Replacements in a minibinder against a Moraxella SCP2 domain

A phenylalanine, set in a helix with a methionine beside it, marked a largely hydrophobic site on the target, an SCP2 domain-containing protein from Moraxella. The binder was a 65-residue minibinder. All structures and binding outcomes described here came from computer prediction, and none was measured.

Target sequence: MAQFLSQAWFDEVAALNAQSDELNLPPSLDSLVLNATVEQGTPTLLHLRGGKIHQGHTDDAVSTIIIDGDTLSNIIKTGDTSLAIEAFMMGKIRVDGDMSAVMALQSAKPSPEQKALFKQILAITEF

Starting binder sequence: NKPASRRAIYRTIKKITSRDIDGVPAERLIEMAVEELGPDAHPRDVRFILKGVPIENFIESFFKD

A model of the two together, with the target as the first chain:
């Protein structure tokens, strides 16, 4: 178990990424590179690449999602996805940069392999 | 008349994006939403909500079996 967004958590995620097989993602999700900033006191920087979570921002991404840390934790812990659009309307989720990268998410459908990786990450995460 | 509420805009965008819209530009989706909502829907508000709906839809896909 590792505290969400801690260095130990990112190390565990990196280990899970390395163990995971091909995710078999559709091209729009497989090629997607998206930065994220999680705001909870000291901001935590991460990025999504090829359906996997990585520590830090990358120059490849043209868009950044900025999200309140408590909001992100609540969405993940509850599985209540209606909290995402509510948070967005309240400014607790924001998008900087190219809108087209975010629009790619509309048609993206995670593979069973990507969902399995997500569940493995949740299993080692402490909120 | 009052401006279209964020909820009304959200419902309209969810309706439009439930179709096969692959490859449809964001500007076209905004036009479609404004056309359906009428003169009370400001394109800026529609664009704002349109950024959030793809994020919500993606998150939903992880939690649904």
């Amino acid at each position: 178990m590792a505290q969400f967004l801690s260095q130990a958590w990112f190390d565990e995620v990196a280990a899970l990424n390395a163990q995971s097989d091909e995710l078999n993602l559709p091209p729009s999700l497989d090629s997607l590179v998206l930065n994220a900033t999680v705001e909870q006191g000291t901001p935590t920087l991460l990025h999504l690449r090829g359906g996997k979570i990585h520590q830090g921002h990358t120059d490849d991404a043209v868009s950044t999602i900025i999200i309140d840390g408590d909001t992100l934790s609540n969405i993940i812990k509850t599985g209540d996805t209606s909290l995402a659009i509510e948070a967005f309307m309240m400014g607790k989720i924001r998008v900087d940069g190219d809108m087209s990268a975010v629009m790619a998410l509309q048609s993206a459908k995670p593979s069973p392999e990507q969902k399995a990786l997500f569940k493995q990450i949740l299993a080692i995460t402490e909120f | 008349n009052k401006p279209a509420s964020r909820r009304a805009i959200y419902r309209t965008i969810k309706k439009i994006t439930s179709r096969d819209i692959d490859g449809v530009p964001a500007e076209r989706l905004i036009e479609m939403a404004v056309e359906e909502l009428g003169p009370d829907a400001h394109p800026r508000d529609v664009r704002f909500i349109l950024k959030g709906v793809p994020i919500e839809n993606f998150i939903e896909s992880f939690f649904k079996d």

The binder's third helix made most of the starting contacts, running from the target's Phe88, Met89 and Met99, past Gln106, to Pro110 and Phe118. The first helix added a few more. Each step was made on the running best and compared with it.

The first step changed Lys51 to Tyr, Glu60 to Lys and Phe63 to His, and predicted binding afterwards was far weaker. Lys51 had lain against the target's Phe88 and Met99, Glu60 against Thr81, and Phe63 among Ile76, Gly79, Thr81 and Phe118. The variant had no reliable placement. A more polar ring may have suited those surroundings poorly, but the three effects could not be separated.

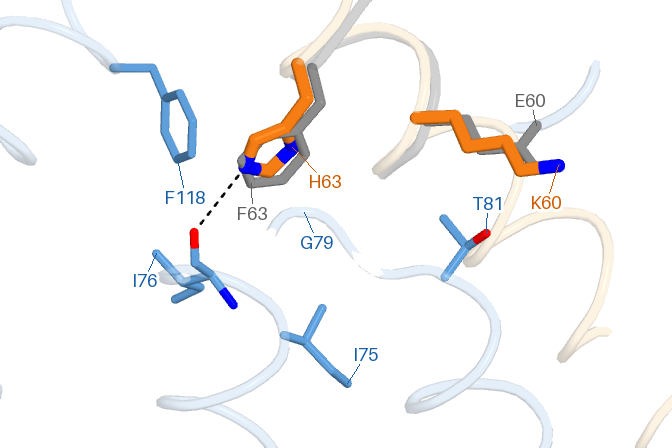
Phe63 to His and Glu60 to Lys near the target's Ile76, Thr81 and Phe118, with old side chains gray, new ones orange and target residues blue. Each close-up shows one of several predicted models, with close polar atoms joined by dashes; some don't hold up in repeat predictions, and the text doesn't count them.

In the Phe62 to Ile variant, the binder's modelled hold on the target was about unchanged. Isoleucine kept the ring's contacts with the target's Pro110 and Phe118 but lost Gln114, while the binder's Phe58 picked up Pro110. A smaller hydrophobic group apparently sufficed here. The starting design remained the running best.

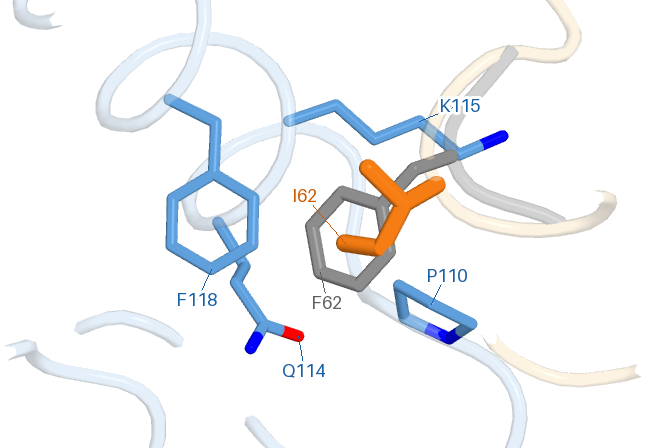
Phe62 to Ile beside the target's Pro110, Gln114 and Phe118.

Applied to the second helix, Ala26 to Val was predicted to benefit binding. Alanine had only grazed the target's Met99 and Met103, whereas valine rested against Met99, probably because its extra methyl groups bridged the gap. The binder's Asn57 also moved its hydrogen bond to the backbone of the target's Gln106. Val26 was carried forward.

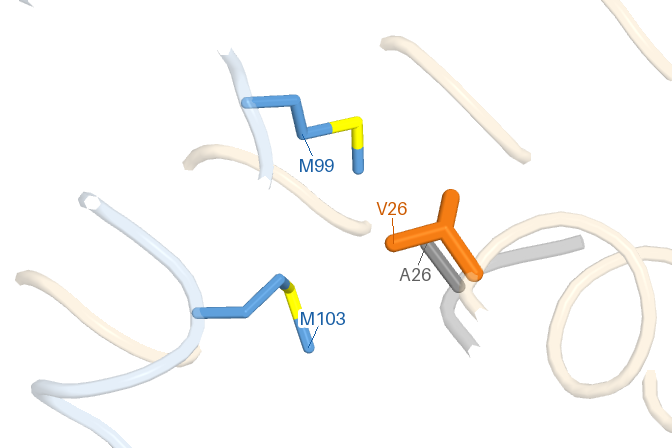
Ala26 to Val next to the target's Met99 and Met103.

The next variant combined Glu56 to Tyr, Asn57 to Gln and Phe62 to Trp, and its computed binding was far weaker than that of the running best. Glu56 had touched the target's Ala84 and Ile85, Asn57 had hydrogen-bonded to the backbone of Leu105 and Gln106, and Phe62 had met Pro110, Gln114 and Phe118. All three side chains grew, so crowding was possible, but no trustworthy complex emerged to show it.

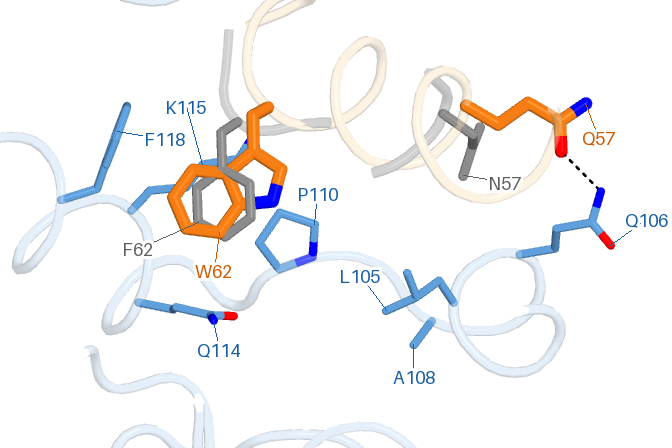
Phe62 to Trp and Asn57 to Gln, with the target's Leu105, Gln106, Pro110 and Phe118.

Asn57 to Gln, assessed alone, gave a predicted loss in affinity. Glutamine still hydrogen-bonded to the target's Gln106, but the bonds to the backbone of Leu105 and Gln106 disappeared, as did a backbone bond between the binder's Thr17 and Gln106. One more methylene probably carried the amide past its backbone partners. Asn57 stayed.

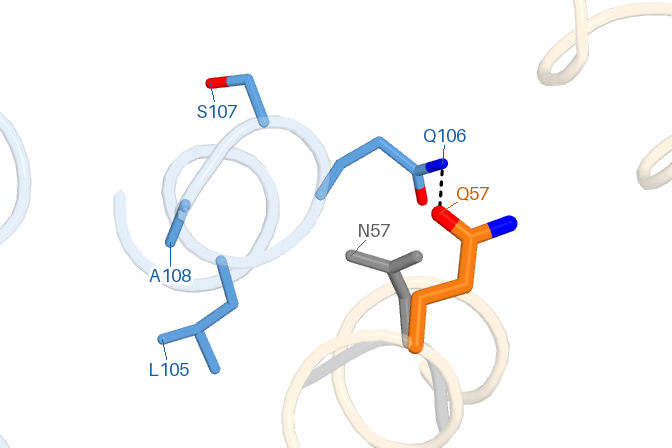
Asn57 to Gln beside the target's Leu105 and Gln106.

Binding after Ile55 to Leu, Glu60 to Asn and Phe62 to Trp was predicted to be weaker. Ile55 had sat against the target's Ile65 and Val102, while leucine only skimmed the nearby hydrophobic residues. Asn60 and Trp62 kept their predecessors' partners, and Asn57 lost its bond to the target's Gln106 backbone. Looser packing at position 55 was a plausible but unisolated cause.

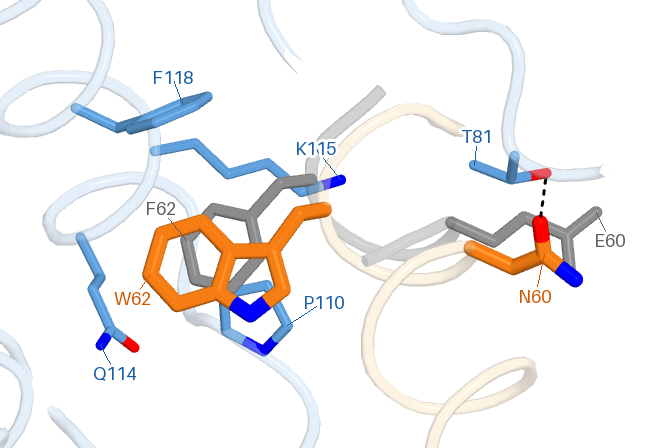
Phe62 to Trp and Glu60 to Asn near the target's Thr81, Pro110 and Phe118.

With Arg7 to Glu, Lys51 to Thr and Glu56 to Tyr, the binder's expected hold was weaker. Arg7 had no lasting contact in the running best, but Lys51 had stretched along the target's Phe88, Val95 and Met99, and Glu56 had met Ala84 and Ile85. Threonine may have been too short to stand in for lysine, though the variant's position was too uncertain to tell.

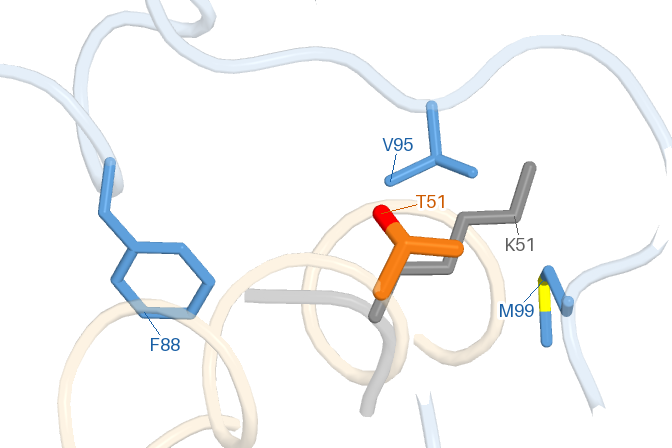
Lys51 to Thr near the target's Phe88, Val95 and Met99.

On its own, Glu56 to Asn was predicted to be detrimental to binding, and it left no dependable arrangement of the complex. Glutamate's contacts with the target's Ala84 and Ile85 had involved no salt bridge. Its length, or its greater tendency to form a helix, may have mattered.

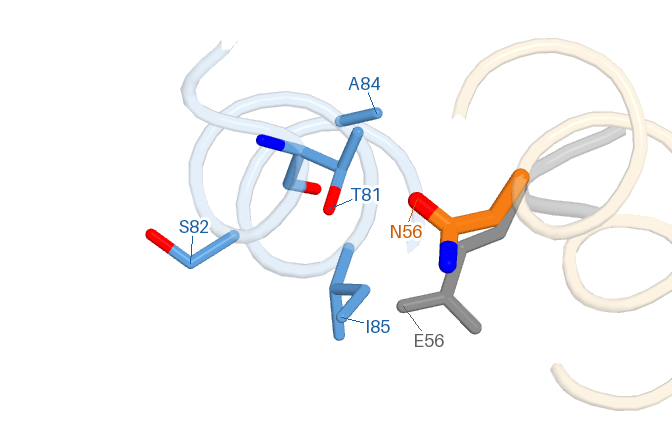
Glu56 to Asn beside the target's Ala84 and Ile85.

The Gly52 to Ala variant came next, and its modelled binding fell below that of the running best. Glycine had just brushed the target's Ile85 and Phe88. Alanine pressed on Phe88, while the binder's Tyr10 lost Met89. Even a methyl group may have propped the helix away from the target.

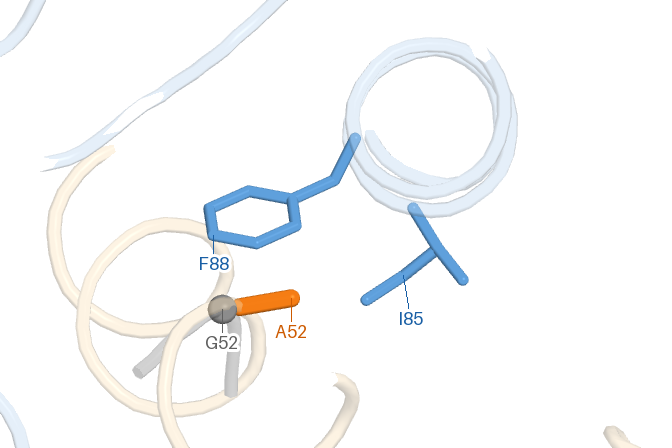
Gly52 to Ala facing the target's Ile85 and Phe88.

Ala33 to Ile, Pro54 to Leu and Phe62 to Trp together gave a large predicted gain in affinity. Position 33 had no regular contact before or after. Leu54 kept the target's Val102, Met103 and Gln106, lost Leu105, and gained a backbone hydrogen bond to Gln106. Trp62 kept the old ring's partners and also reached the target's Leu29 and Gly51. Elsewhere, the binder's own Leu29 met Met103 and Ile55 met Phe88 and Val95, while the first helix lost some contacts.

Removing proline may have regularized the helix, and the larger ring may have filled more space. Trp62 had also appeared in two losing variants, however, and no single replacement could be credited. All three were carried forward.

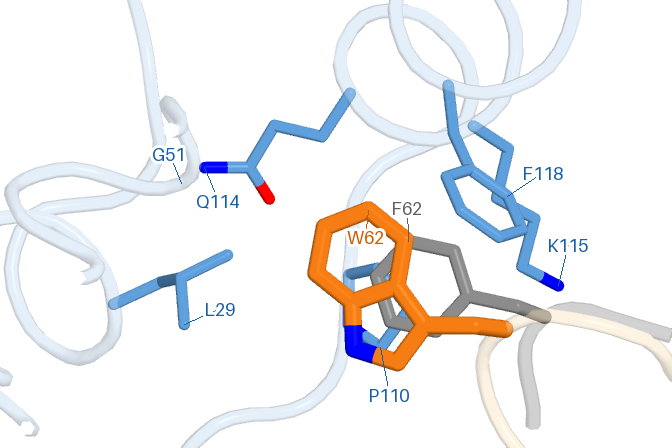
Phe62 to Trp among the target's Leu29, Gly51, Pro110, Gln114 and Phe118.

After Arg47 to Ile, Phe58 to Leu and Ser61 to Ala, computed binding was much weaker. Position 47 stayed marginal to the target's Met99, and Ala61 kept Pro110 and added a backbone bond to Lys115. Phe58 had reached the target's Leu32, Leu48 and Leu105, whereas leucine met only Leu105 and Ala108. The smaller side chain may have left that leucine cluster underfilled.

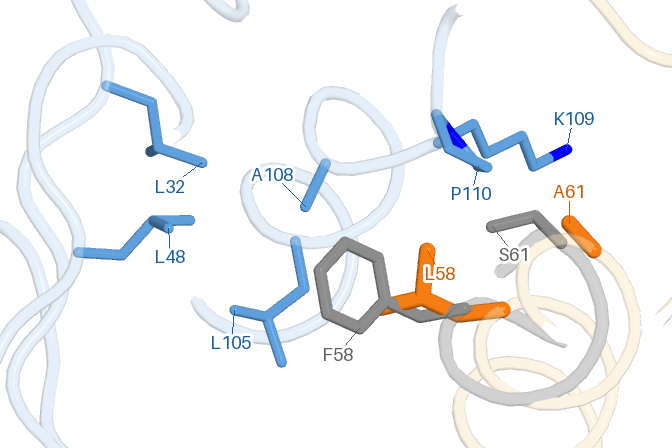
Phe58 to Leu and Ser61 to Ala, with the target's Leu32, Leu48, Leu105 and Pro110.

In the variant with Tyr10 to Leu, Leu50 to Trp and Ser61 to Gly, the predicted hold was weaker. Leu10 added the target's Met89 to Ile85, and Trp50 added Met103 and a hydrogen bond with Gln106 to its Met99 contact. Gly61, however, nearly let go of Pro110, and the binder's Leu29, Phe48 and Ile55 each lost a partner. The new contacts, including a salt bridge from Arg47 to the target's Asp98, apparently did not compensate.

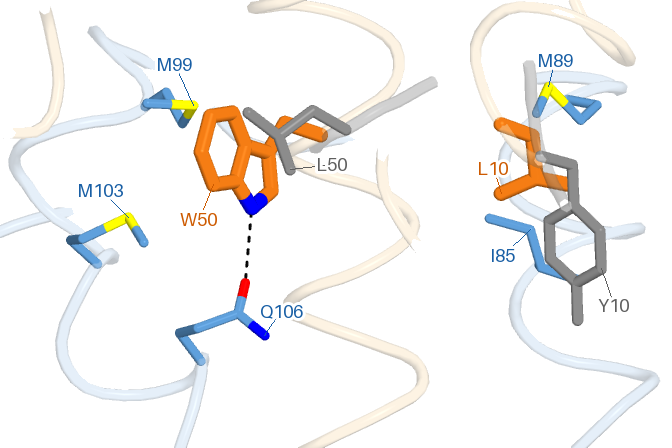
Leu50 to Trp and Tyr10 to Leu near the target's Ile85, Met89, Met99, Met103 and Gln106.

Applied to the binder together, Arg6 to Lys, Leu29 to Phe and Glu56 to Phe were predicted to harm binding greatly. Positions 6 and 29 kept their previous contacts. Phe56 extended beyond the target's Ala84 and Ile85 to Phe88 and Ile93, but the binder's Phe48 and Ile49 lost Met89, and Lys51 lost Phe88. The ring may have displaced its own helix.

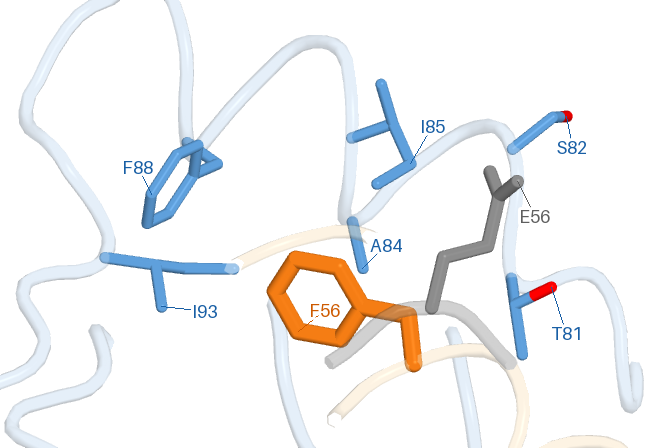
Glu56 to Phe among the target's Ala84, Ile85, Phe88 and Ile93.

The Lys14 to Arg variant had expected binding on par with that of the running best. Neither side chain consistently touched the target, and the charge was conserved. Lys14 was retained.

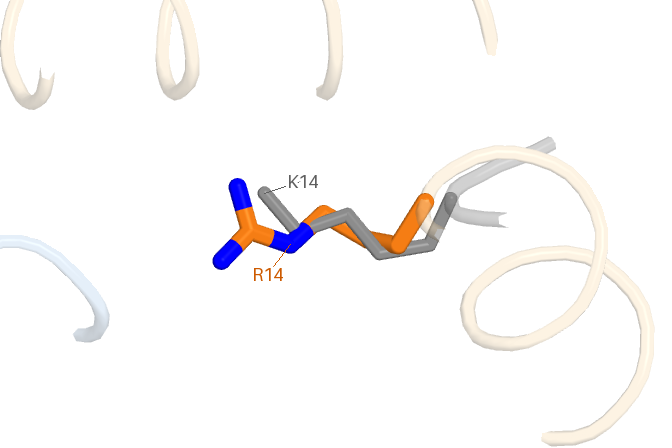
Lys14 to Arg, with no target residue close enough to be drawn.

Leu50 to Ile, Phe58 to Gln and Ser61 to Glu brought a large predicted loss in affinity. Ile50 largely withdrew from the target's Met99. Gln58 hydrogen-bonded to the Ala108 backbone but gave up the target's Leu32 and Leu48, while Glu61 added Lys109 and a backbone bond to Lys115. The binder's Lys51 and Ile55 also lost Val95. Polar gains seemed a poor trade for hydrophobic packing.

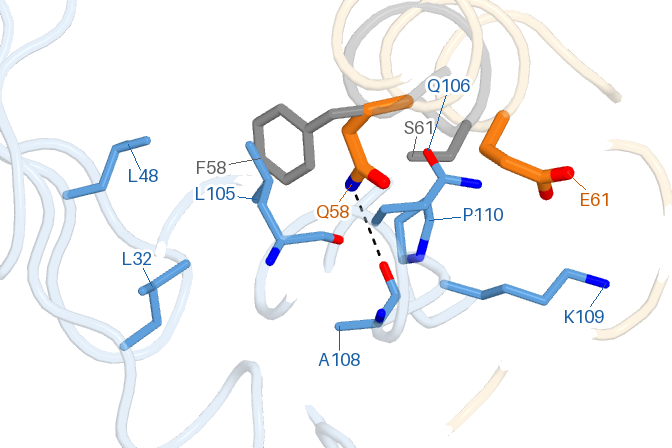
Phe58 to Gln and Ser61 to Glu near the target's Leu32, Leu48, Ala108, Lys109 and Pro110.

Binding after Glu56 to Tyr alone was modelled as far weaker. Tyrosine kept the target's Ile85 but exchanged Ala84 for Thr81. Along the same helix, Ile49 lost the target's Met89, Ile55 lost Ile93 and Phe58 lost Leu32. Given the asparagine and phenylalanine results, the position seemed to suit glutamate's slender, flexible shape better than a short amide or a ring.

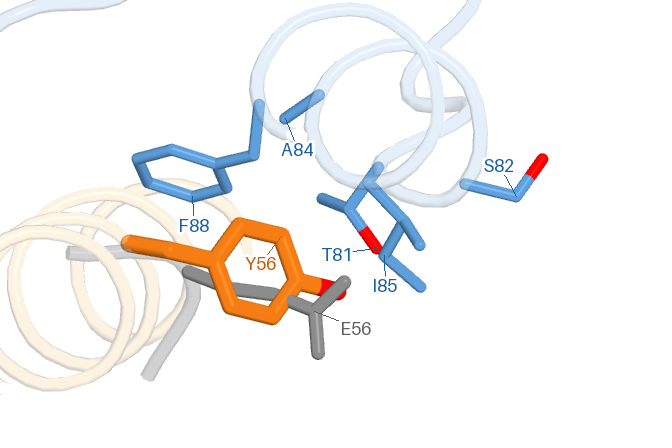
Glu56 to Tyr beside the target's Thr81, Ala84 and Ile85.

In the Ile21 to Glu variant, the binder's computed hold was much weaker. This loop residue had only glanced the target's Gln106, and glutamate made no lasting contact. The binder's Leu29 lost Met103, and Lys51 lost Val95. Its direct contacts did not explain so large a drop; the charge may have disturbed the binder's own packing.

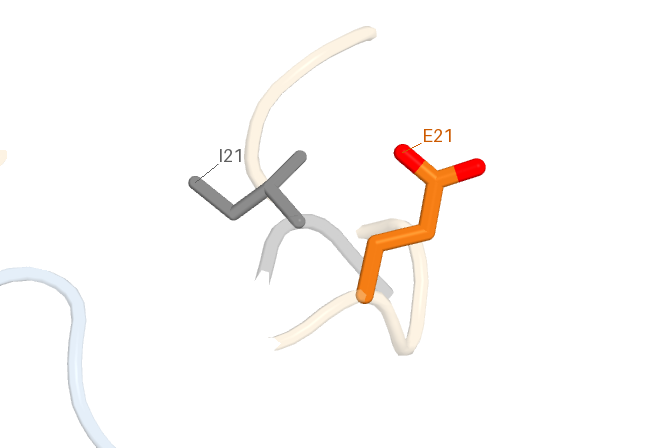
Ile21 to Glu, with the old binder laid onto the new pose and no target residue near enough to draw.

Val53 to Ala, Leu54 to Phe and Trp62 to Met were predicted to be strongly detrimental. Position 53 remained barely within reach of the target's Ile85. Phe54 kept leucine's packing but not its backbone bond to Gln106, and Met62 fell short of the target's Leu29 and Gly51. The first helix regained contacts, including a salt bridge from Arg7 to the target's Glu86, while the second helix lost Met99 and Met103, suggesting that the binder had shifted.

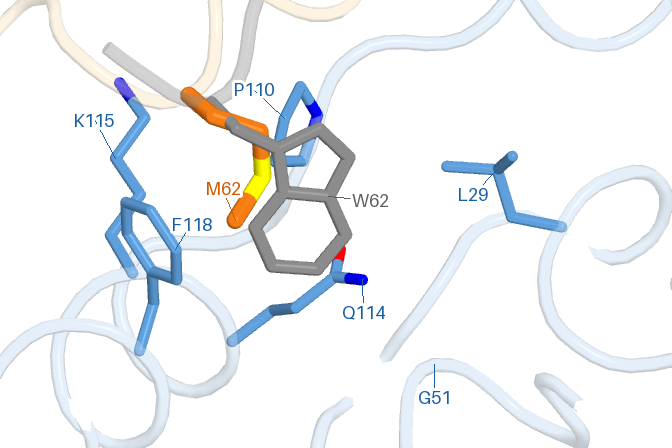
Trp62 to Met with the target's Leu29, Gly51, Pro110 and Phe118.

The Glu27 to Arg variant roughly matched the running best in predicted binding. Neither residue engaged the target steadily, which probably explained why reversing the charge mattered so little. Glu27 stayed.

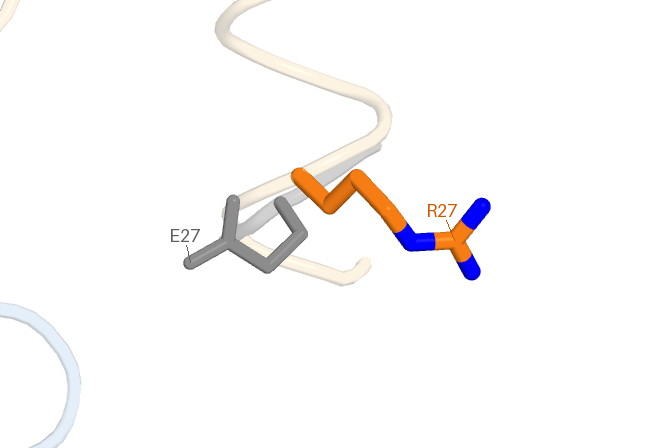
Glu27 to Arg, with no target residue in drawing range.

The best design overall carried Ala26 to Val, Ala33 to Ile, Pro54 to Leu and Phe62 to Trp. Its predicted binding was far better than that of the start, and its interface was modelled with confidence.

Final binder sequence: NKPASRRAIYRTIKKITSRDIDGVPVERLIEMIVEELGPDAHPRDVRFILKGVLIENFIESWFKD

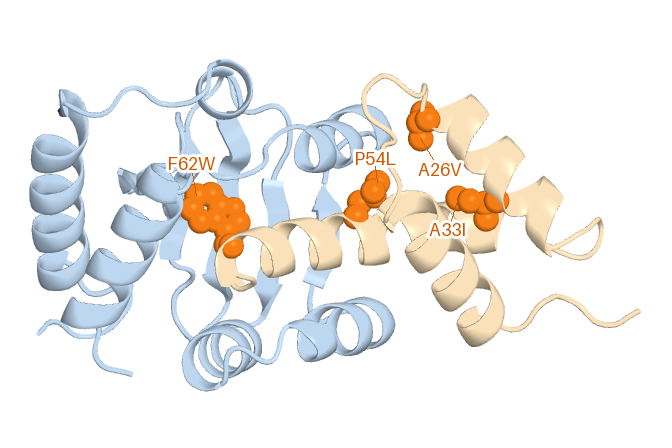
The whole final complex, with the target pale blue, the binder pale orange and the side chains that differ from the start as orange spheres.

The predictions favored a helix with closely fitted hydrophobic side chains. The binder's Phe48, Ile49, Leu50 and long Lys51 covered the target's Phe88, Met89 and Met99. Leu54 lay on Val102, Met103 and Gln106, and the branched Ile55 on Phe88, Ile93 and Val95. Rings were favored further along, with Phe58 at the target's Leu32, Leu48 and Leu105, Trp62 between its Leu29 and Phe118, and Phe63 by Ile76, although most of these preferences rested on combined replacements.

Single replacements gave firmer guidance: the predictions favored valine over alanine at binder position 26, glycine at 52, glutamate at 56, the shorter amide at 57 and isoleucine at 21, while positions 14 and 27 tolerated the changes tried. They argued against bulk at 52 or 56, charge at 21, and new polar contacts bought at the cost of the existing hydrophobic fit.